User: The target is a twin-arginine translocation signal domain-containing protein from unclassified Candidatus Tectomicrobia: MSTEERLSRLERENRLLKRGFMGLAVAAAAAVLMGQAAPPRPPQPAAPAYAQLLRVKRLEIIGDNGVPVVILGQQRSYGHIAVTNPAGRALVSLGTTRSGKGFISTYDGRDIRLAAIGATREGAGAIVVYNAQGKNQVRIAENPQKKEGTITLFNAQGGVRAQWPQPQPVKPPAR

The starting design is a 78-residue minibinder: MKTIKLKYEHNGSPVEAIVIVENKGDFADLTIDIKYKGKTYTRDIRVYPFFDPSDYSYTLINETDELLDLIDSVLDQI

Backbone model:
């Protein structure tokens, strides 16, 4: 192959490469221009959509770690709402006890109950605030004999510190 | 610590369960082993009494209704 033939071949290949590169550059420019002429609009915010009705047995709000943190559900056809921490422990719960009575409870995130609303054994409503060890501190409840409301304060040992209305003094038995 | 062994039927199928109860005053920790329809379930639950000591809730959130019904049936035996 003569030097002239090599040069001619190289010049032809160079023109082909230039034409190929120009074709690629034109295609790239066209792609850029099409992207610029019709950039993807961010989706326009739709008017706020709302569902008029949802009918589900369970709805969960999932935290960033994939653990549910709000649960709306049911147990044996009784409603239940739980708010949990990232470890899955209850913080706020409301629902139905085993006996079919409504309750609301709050927790410290380590399974110590802080406050509760529910029913007594007699079926009356009660509210209790607990100390940091889960013992009674304040109780709002019915006196079951008088059927009257009471407020009771407890000491750290679980004894009654004060009660309102004040209980009548108990007379010692005559002996 | 108390161990309770159970054999009974739930929905027409036999249940075998072992319940280990640790009473901790304001709550009880239960370990429940259940054998039902060829499957074994092991769950740790904490039972919180309400203002009636015989009335309670428990912390087994996020279980299926079928497993909750099975666990409830075990608790009804004790």
């Amino acid at each position: 192959m003569s030097t002239e033939e090599r040069l001619s071949r190289l010049e032809r290949e160079n023109r082909l490469l230039k034409r190929g590169f120009m074709g690629l550059a034109v295609a790239a420019a066209a792609a850029v221009l099409m992207g610029q002429a019709a950039p993807p609009r961010p989706p326009q915010p739709a008017a706020p959509a709302y569902a008029q009705l949802l009918r589900v047995k369970r709805l969960e709000i999932i935290g960033d770690n994939g653990v549910p943190v709000v649960i709306l559900g049911q147990q044996r056809s009784y409603g239940h709402i739980a708010v949990t921490n990232p470890a899955g422990r209850a913080l706020v719960s409301l629902g139905t006890t085993r006996s079919g009575k409504g309750f609301i409870s709050t927790y410290d995130g380590r399974d110590i109950r802080l406050a509760a609303i529910g029913a007594t054994r007699e079926g009356a409503g009660a509210i209790v605030v607990y100390n940091a060890q889960g013992k009674n501190q304040v109780r709002i409840a019915e006196n079951p004999q008088k059927k009257e409301g009471t407020i009771t304060l407890f000491n750290a040992q679980g004894g009654v510190r004060a009660q309102w209305p004040q209980p009548q003094p108990v007379k010692p038995p005559a002996r | 610590m108390k161990t309770i062994k159970l054999k009974y039927e739930h929905n027409g199928s036999p249940v075998e369960a072992i319940v280990i109860v640790e009473n901790k005053g304001d709550f009880a920790d239960l370990t429940i082993d259940i054998k039902y329809k060829g499957k074994t379930y092991t769950r740790d639950i904490r039972v919180y009494p309400f203002f009636d000591p015989s009335d309670y809730s428990y912390t087994l959130i996020n279980e299926t209704d079928e497993l909750l019904d099975l666990i409830d049936s075990v608790l009804d035996q004790i």

How does it sit on the target?

Advisor: Every structure here, and every verdict on binding, is computed rather than measured. The binder's F50 and F51 lie against the target's sheet, F50 near F103 and F51 on a patch including A116, A126 and V128. Around them, binder D26, D52, D72 and D76 form salt bridges with target K135, R121, R76 and R98, respectively.

User: What does R to M at position 46 of the binder do?

Advisor: This candidate is a poorer predicted binder. R46, on the fourth strand, rests against target D111, and with methionine the binder cannot be placed reliably. Losing a positive charge beside an aspartate may be the cause.

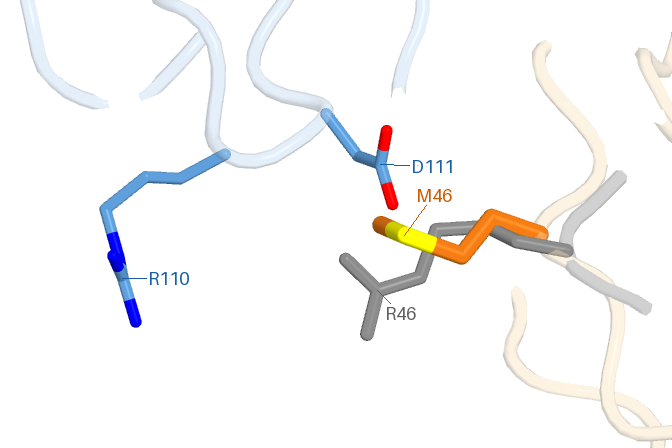
R to M at position 46, with the old side chain gray, the new one orange, and target R110 and D111 blue. Dashes in these pictures mark polar contacts in a single prediction; the text goes by what most predictions agree on, which may be fewer bonds.

User: And Y to P at position 56?

Advisor: Predicted affinity decreases. Y56, in the first helix, hydrogen-bonds to target R98, including backbone to backbone, whereas the variant has no dependable placement. Proline removes the ring and the backbone NH, and may distort the helix.

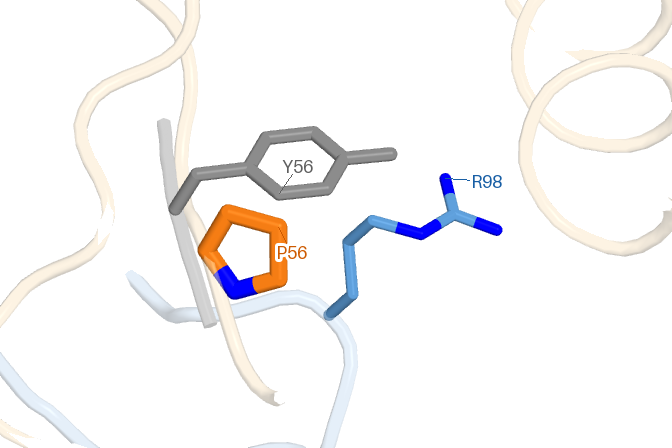
Y to P at position 56, beside target R98.

User: What about N to W at position 62?

Advisor: The prediction is about level, so the baseline, the best design so far, stays. This loop residue trades a hydrogen bond to target R58 for packing against target P68, while binder Y48 stops packing against target D111. The changes may cancel out.

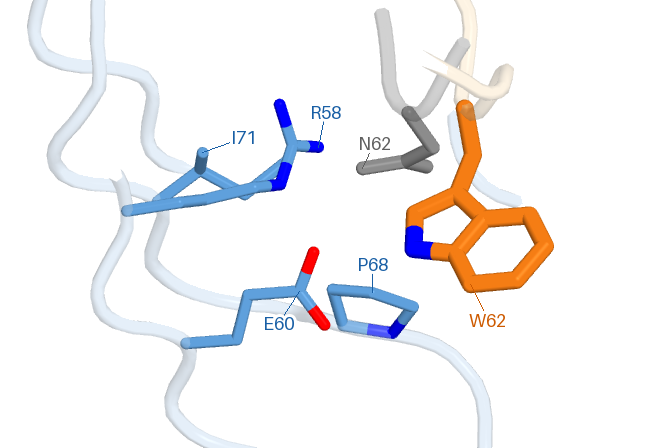
N to W at position 62, with target R58, E60, P68 and I71.

User: And N to D at position 62?

Advisor: It comes out behind in the prediction, with no trustworthy arrangement of the complex. Aspartate might seem a natural partner for target R58, but target E60 is also nearby and could repel it.

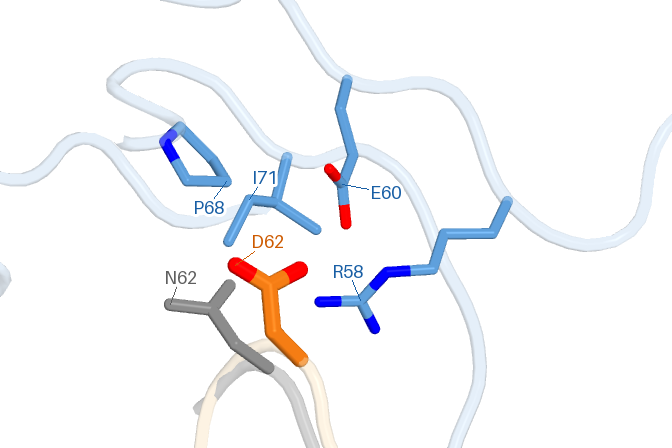
N to D at position 62, laid onto the earlier pose near target R58 and E60.

User: How does T to Q at position 59 fare?

Advisor: Predicted affinity increases greatly, and this becomes the baseline. Neither residue makes a steady target contact from this spot in the first helix, but the binder shifts. Its K24 backbone gains a hydrogen bond to target K135, and its D26 exchanges the K135 salt bridge for hydrogen bonds to target N136. The benefit seems indirect, and the contacts do not explain its size.

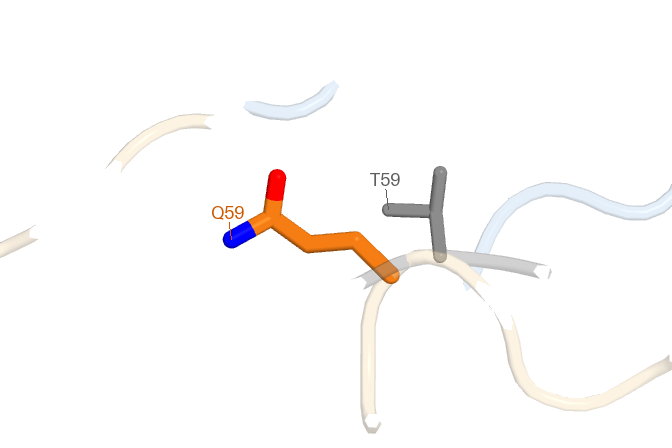
T to Q at position 59, with no target residue close enough to draw.

User: What about E to K at position 16 together with I to P at position 61?

Advisor: The modelled interface improves, and both are carried forward. Position 16, on the second strand, has no steady target contact either way. In the loop, I61 lies against target H80, while P61 meets target T84 and hydrogen-bonds through its backbone to target R58 as the binder shifts. Proline may steady the loop, but neither substitution can be credited alone.

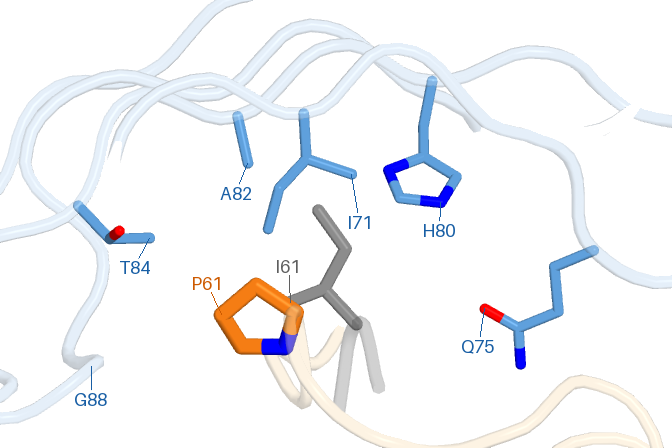
I to P at position 61, with target I71, H80, A82 and T84.

User: What happens with P to D at position 53?

Advisor: The candidate is a poorer predicted binder. P53, in the first helix, only grazes target R121, and aspartate finds no lasting partner. Binder D55 also loses a salt bridge to target K101. Proline may matter for the local shape it imposes.

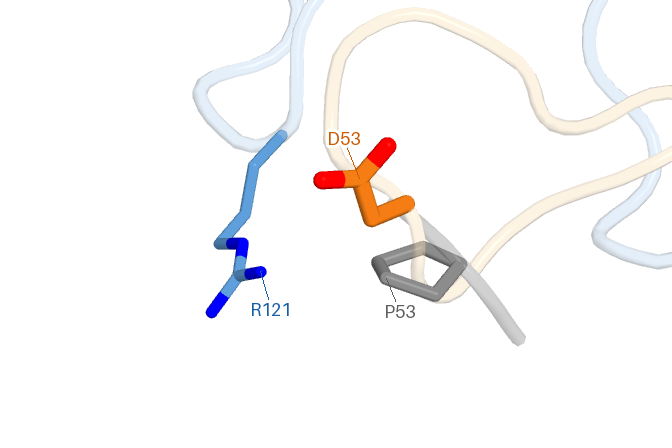
P to D at position 53, near target R121.

User: And L to E at position 68?

Advisor: Predicted affinity decreases sharply. L68, in the second helix, packs against target Q75, which glutamate hardly reaches. Binder Q59 also loses the contacts with target Y107 that it has in the current baseline. A charged group probably replaces leucine's nonpolar surface poorly.

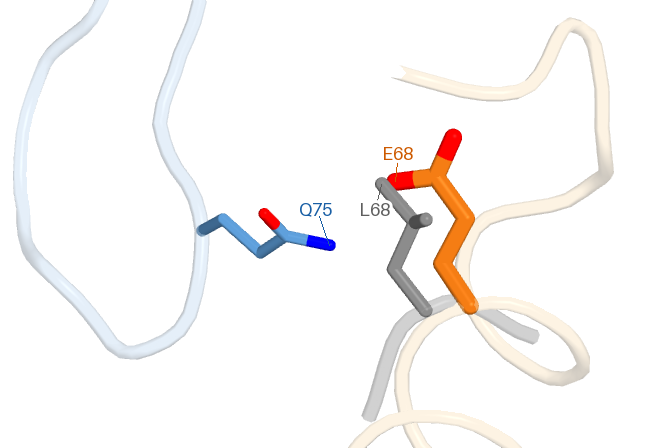
L to E at position 68, beside target Q75.

User: What about L to S at position 68?

Advisor: It falls far behind in the prediction too. Serine only brushes target Q75, and the hydrogen bond from binder Q59 to target Y107 goes again. Since serine is neutral, charge alone cannot explain both results.

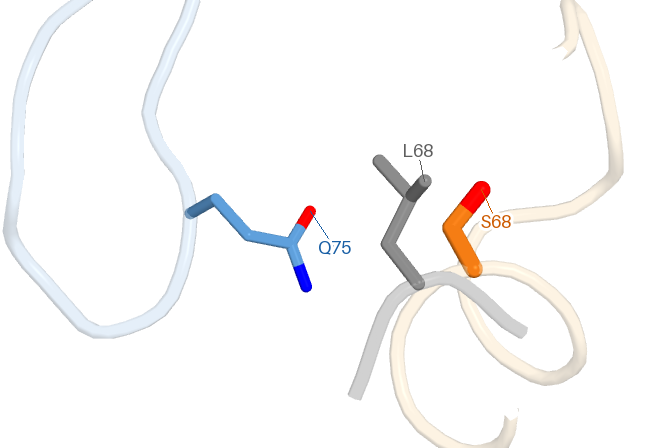
L to S at position 68, beside target Q75.

User: How does P to R at position 61 compare?

Advisor: The modelled interface deteriorates. Arginine reaches target Q75, H80 and G88 in place of R58 and T84. The binder shifts, and its Y48 and P49 lose hydrogen bonds to target D111 and R113. The new contacts apparently fail to repay those losses.

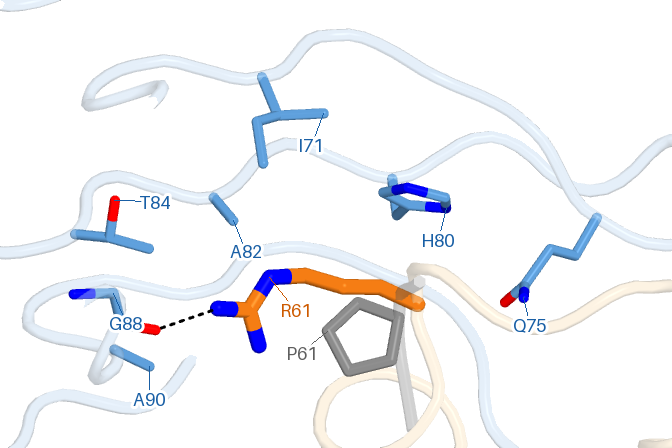
P to R at position 61 near target Q75, H80 and G88, with the old binder laid onto the new pose.

User: And D to I at position 52?

Advisor: This is a much poorer predicted binder. The loop residue still touches target R121, but the salt bridge is gone, as is the one between binder D55 and target K101. That suggests packing cannot replace the negative charge here.

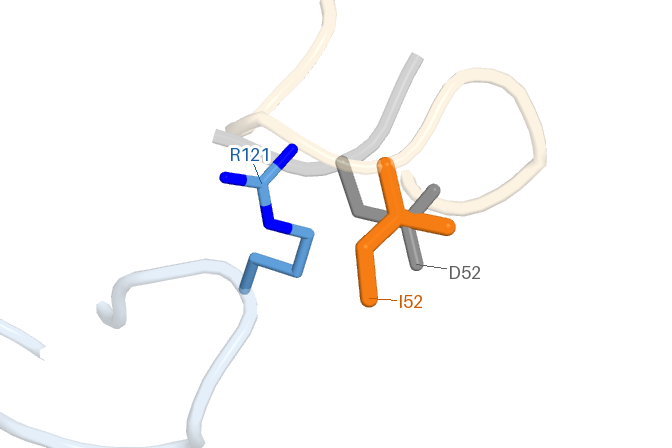
D to I at position 52, beside target R121.

User: What does Y to F at position 48 do?

Advisor: Predicted affinity decreases. The ring, on the fourth strand, still lies against target Y107, D111 and R113, but the hydrogen bond to the D111 backbone disappears. As the residues differ only by a hydroxyl, that bond probably accounts for the loss.

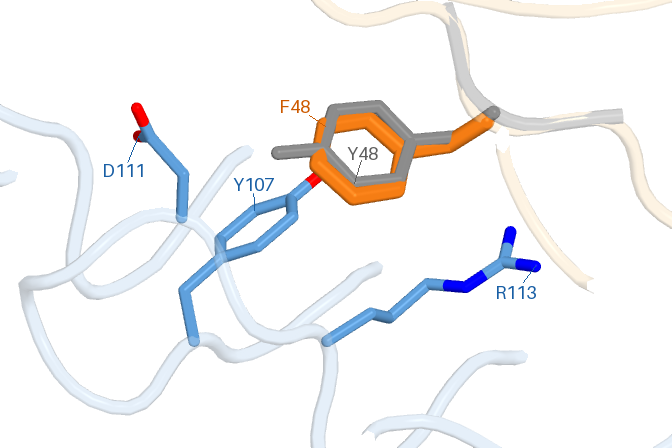
Y to F at position 48, with target Y107, D111 and R113.

User: What about D to Q at position 26?

Advisor: It comes out behind in the prediction. This loop residue gives up its salt bridge with target K135, present again in this baseline, and bonds to the backbone of target R113 and G134. The binder shifts, and its R46 and Y48 lose their hydrogen bonds to target D111. Either the lost charge or the movement could be responsible.

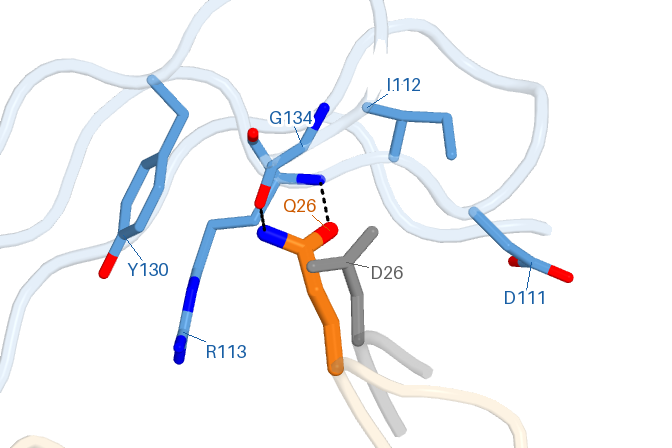
D to Q at position 26 near target R113 and G134, with the old binder laid onto the new pose.

User: And F to V at position 51 with D to P at position 55?

Advisor: The modelled interface deteriorates severely, and the binder sits differently. Loop residue F51 covers target T120, A126, V128, R139 and A141, whereas the smaller valine lies by target F103 and A116 through G118. In the first helix, proline touches target R98 but loses D55's polar bonds to target T97, R98, S99 and K101. The two effects cannot be separated.

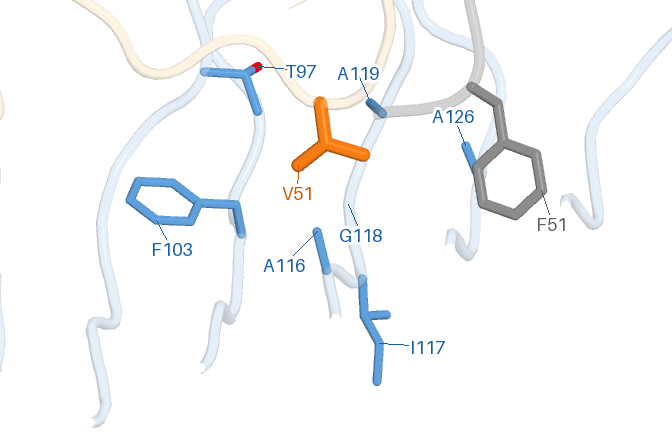
F to V at position 51 near target F103, A116 and G118, with the old binder laid onto the new pose.

User: How does L to P at position 68 fare?

Advisor: Predicted affinity decreases steeply. Proline still contacts target Q75, but the binder shifts and loses hydrogen bonds to target D111 and R113. Taken with glutamate and serine, this suggests the position needs both nonpolar bulk and a regular helix.

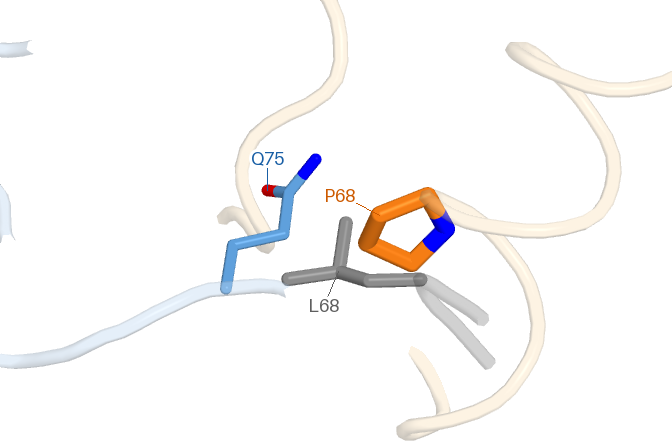
L to P at position 68, beside target Q75.

User: What about R to N at position 46?

Advisor: The candidate is a far poorer predicted binder. Asparagine hydrogen-bonds to target D111, though no longer to its backbone, and binder D55, Y58 and P61 lose contacts elsewhere. As with methionine, arginine's reach or charge may be what is missing.

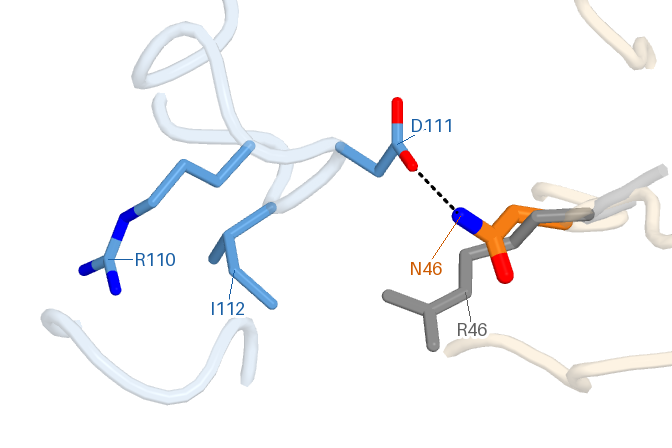
R to N at position 46, with target R110, D111 and I112.

User: And Y to H at position 58?

Advisor: It comes out ahead in the prediction and becomes the baseline. Y58, in the first helix, hydrogen-bonds to target Q75. With the binder shifted, histidine settles against target S93, L94, G95 and F103, bonding to S93 and the T96 backbone. Its smaller polar ring plausibly fits this edge of the site, outweighing losses such as binder R46's hydrogen bond to target D111.

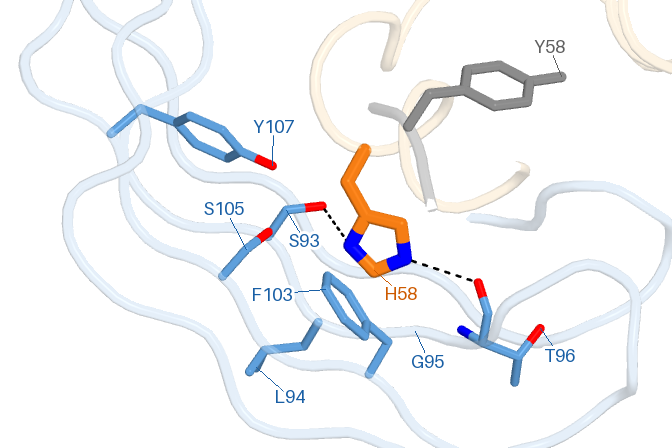
Y to H at position 58 near target S93, T96 and F103, with the old binder laid onto the new pose.

User: What does P to H at position 53 do?

Advisor: The modelled interface deteriorates. P53 now rests on target R121, while histidine only skims target R98, and binder S54 loses its hydrogen bond to target R76. As with aspartate, removing proline may loosen this stretch of helix.

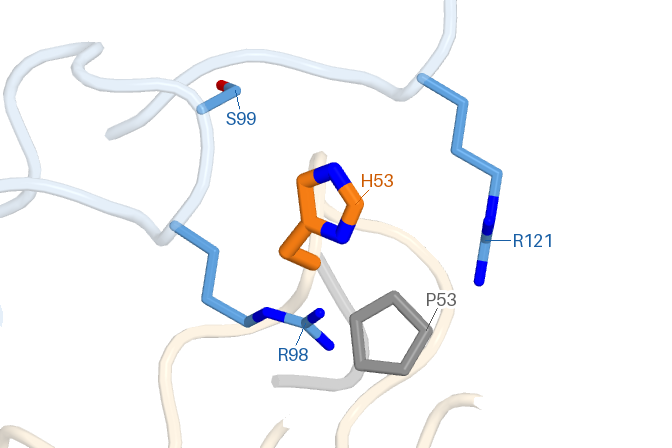
P to H at position 53, with target R98, S99 and R121.

User: Which design is best overall?

Advisor: It carries E to K at position 16, Y to H at position 58, T to Q at position 59 and I to P at position 61: MKTIKLKYEHNGSPVKAIVIVENKGDFADLTIDIKYKGKTYTRDIRVYPFFDPSDYSHQLPNETDELLDLIDSVLDQI

It is a far better predicted binder than the start, with a confidently modelled interface.

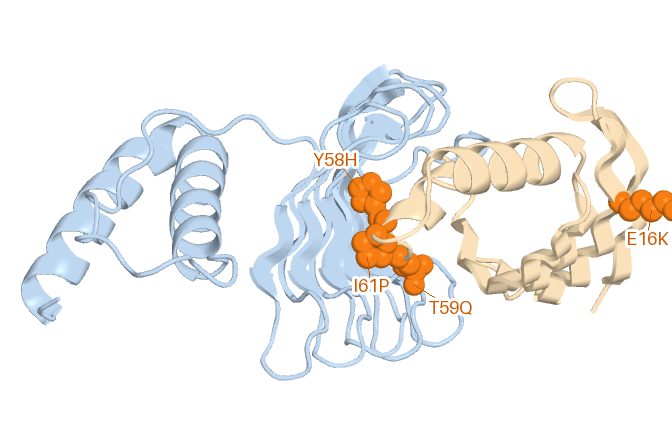
The final complex, with the target pale blue, the binder pale orange and the changed side chains as orange spheres.

User: What does this target want from a binder?

Advisor: The predictions favor an aromatic center with a polar rim. In the best design, binder F50 and F51 cover the target sheet around A126 and V128, and a compact polar ring at binder position 58 fits beside target S93. Binder D55, D72 and D76 pair with target arginines. Glutamine at 59 brings the largest predicted gain and ends up against target Y107, while proline is preferred to arginine at 61.

On the binder, they also favor keeping arginine at 46, tyrosine's hydroxyl at 48, acids at 26 and 52, and leucine at 68, although these were compared before H58 rearranged the contacts. Proline at 53 is preferred both before and after that shift. They disfavor proline at helical positions 56 and 68, an acid at 62, and valine at 51 combined with proline at 55.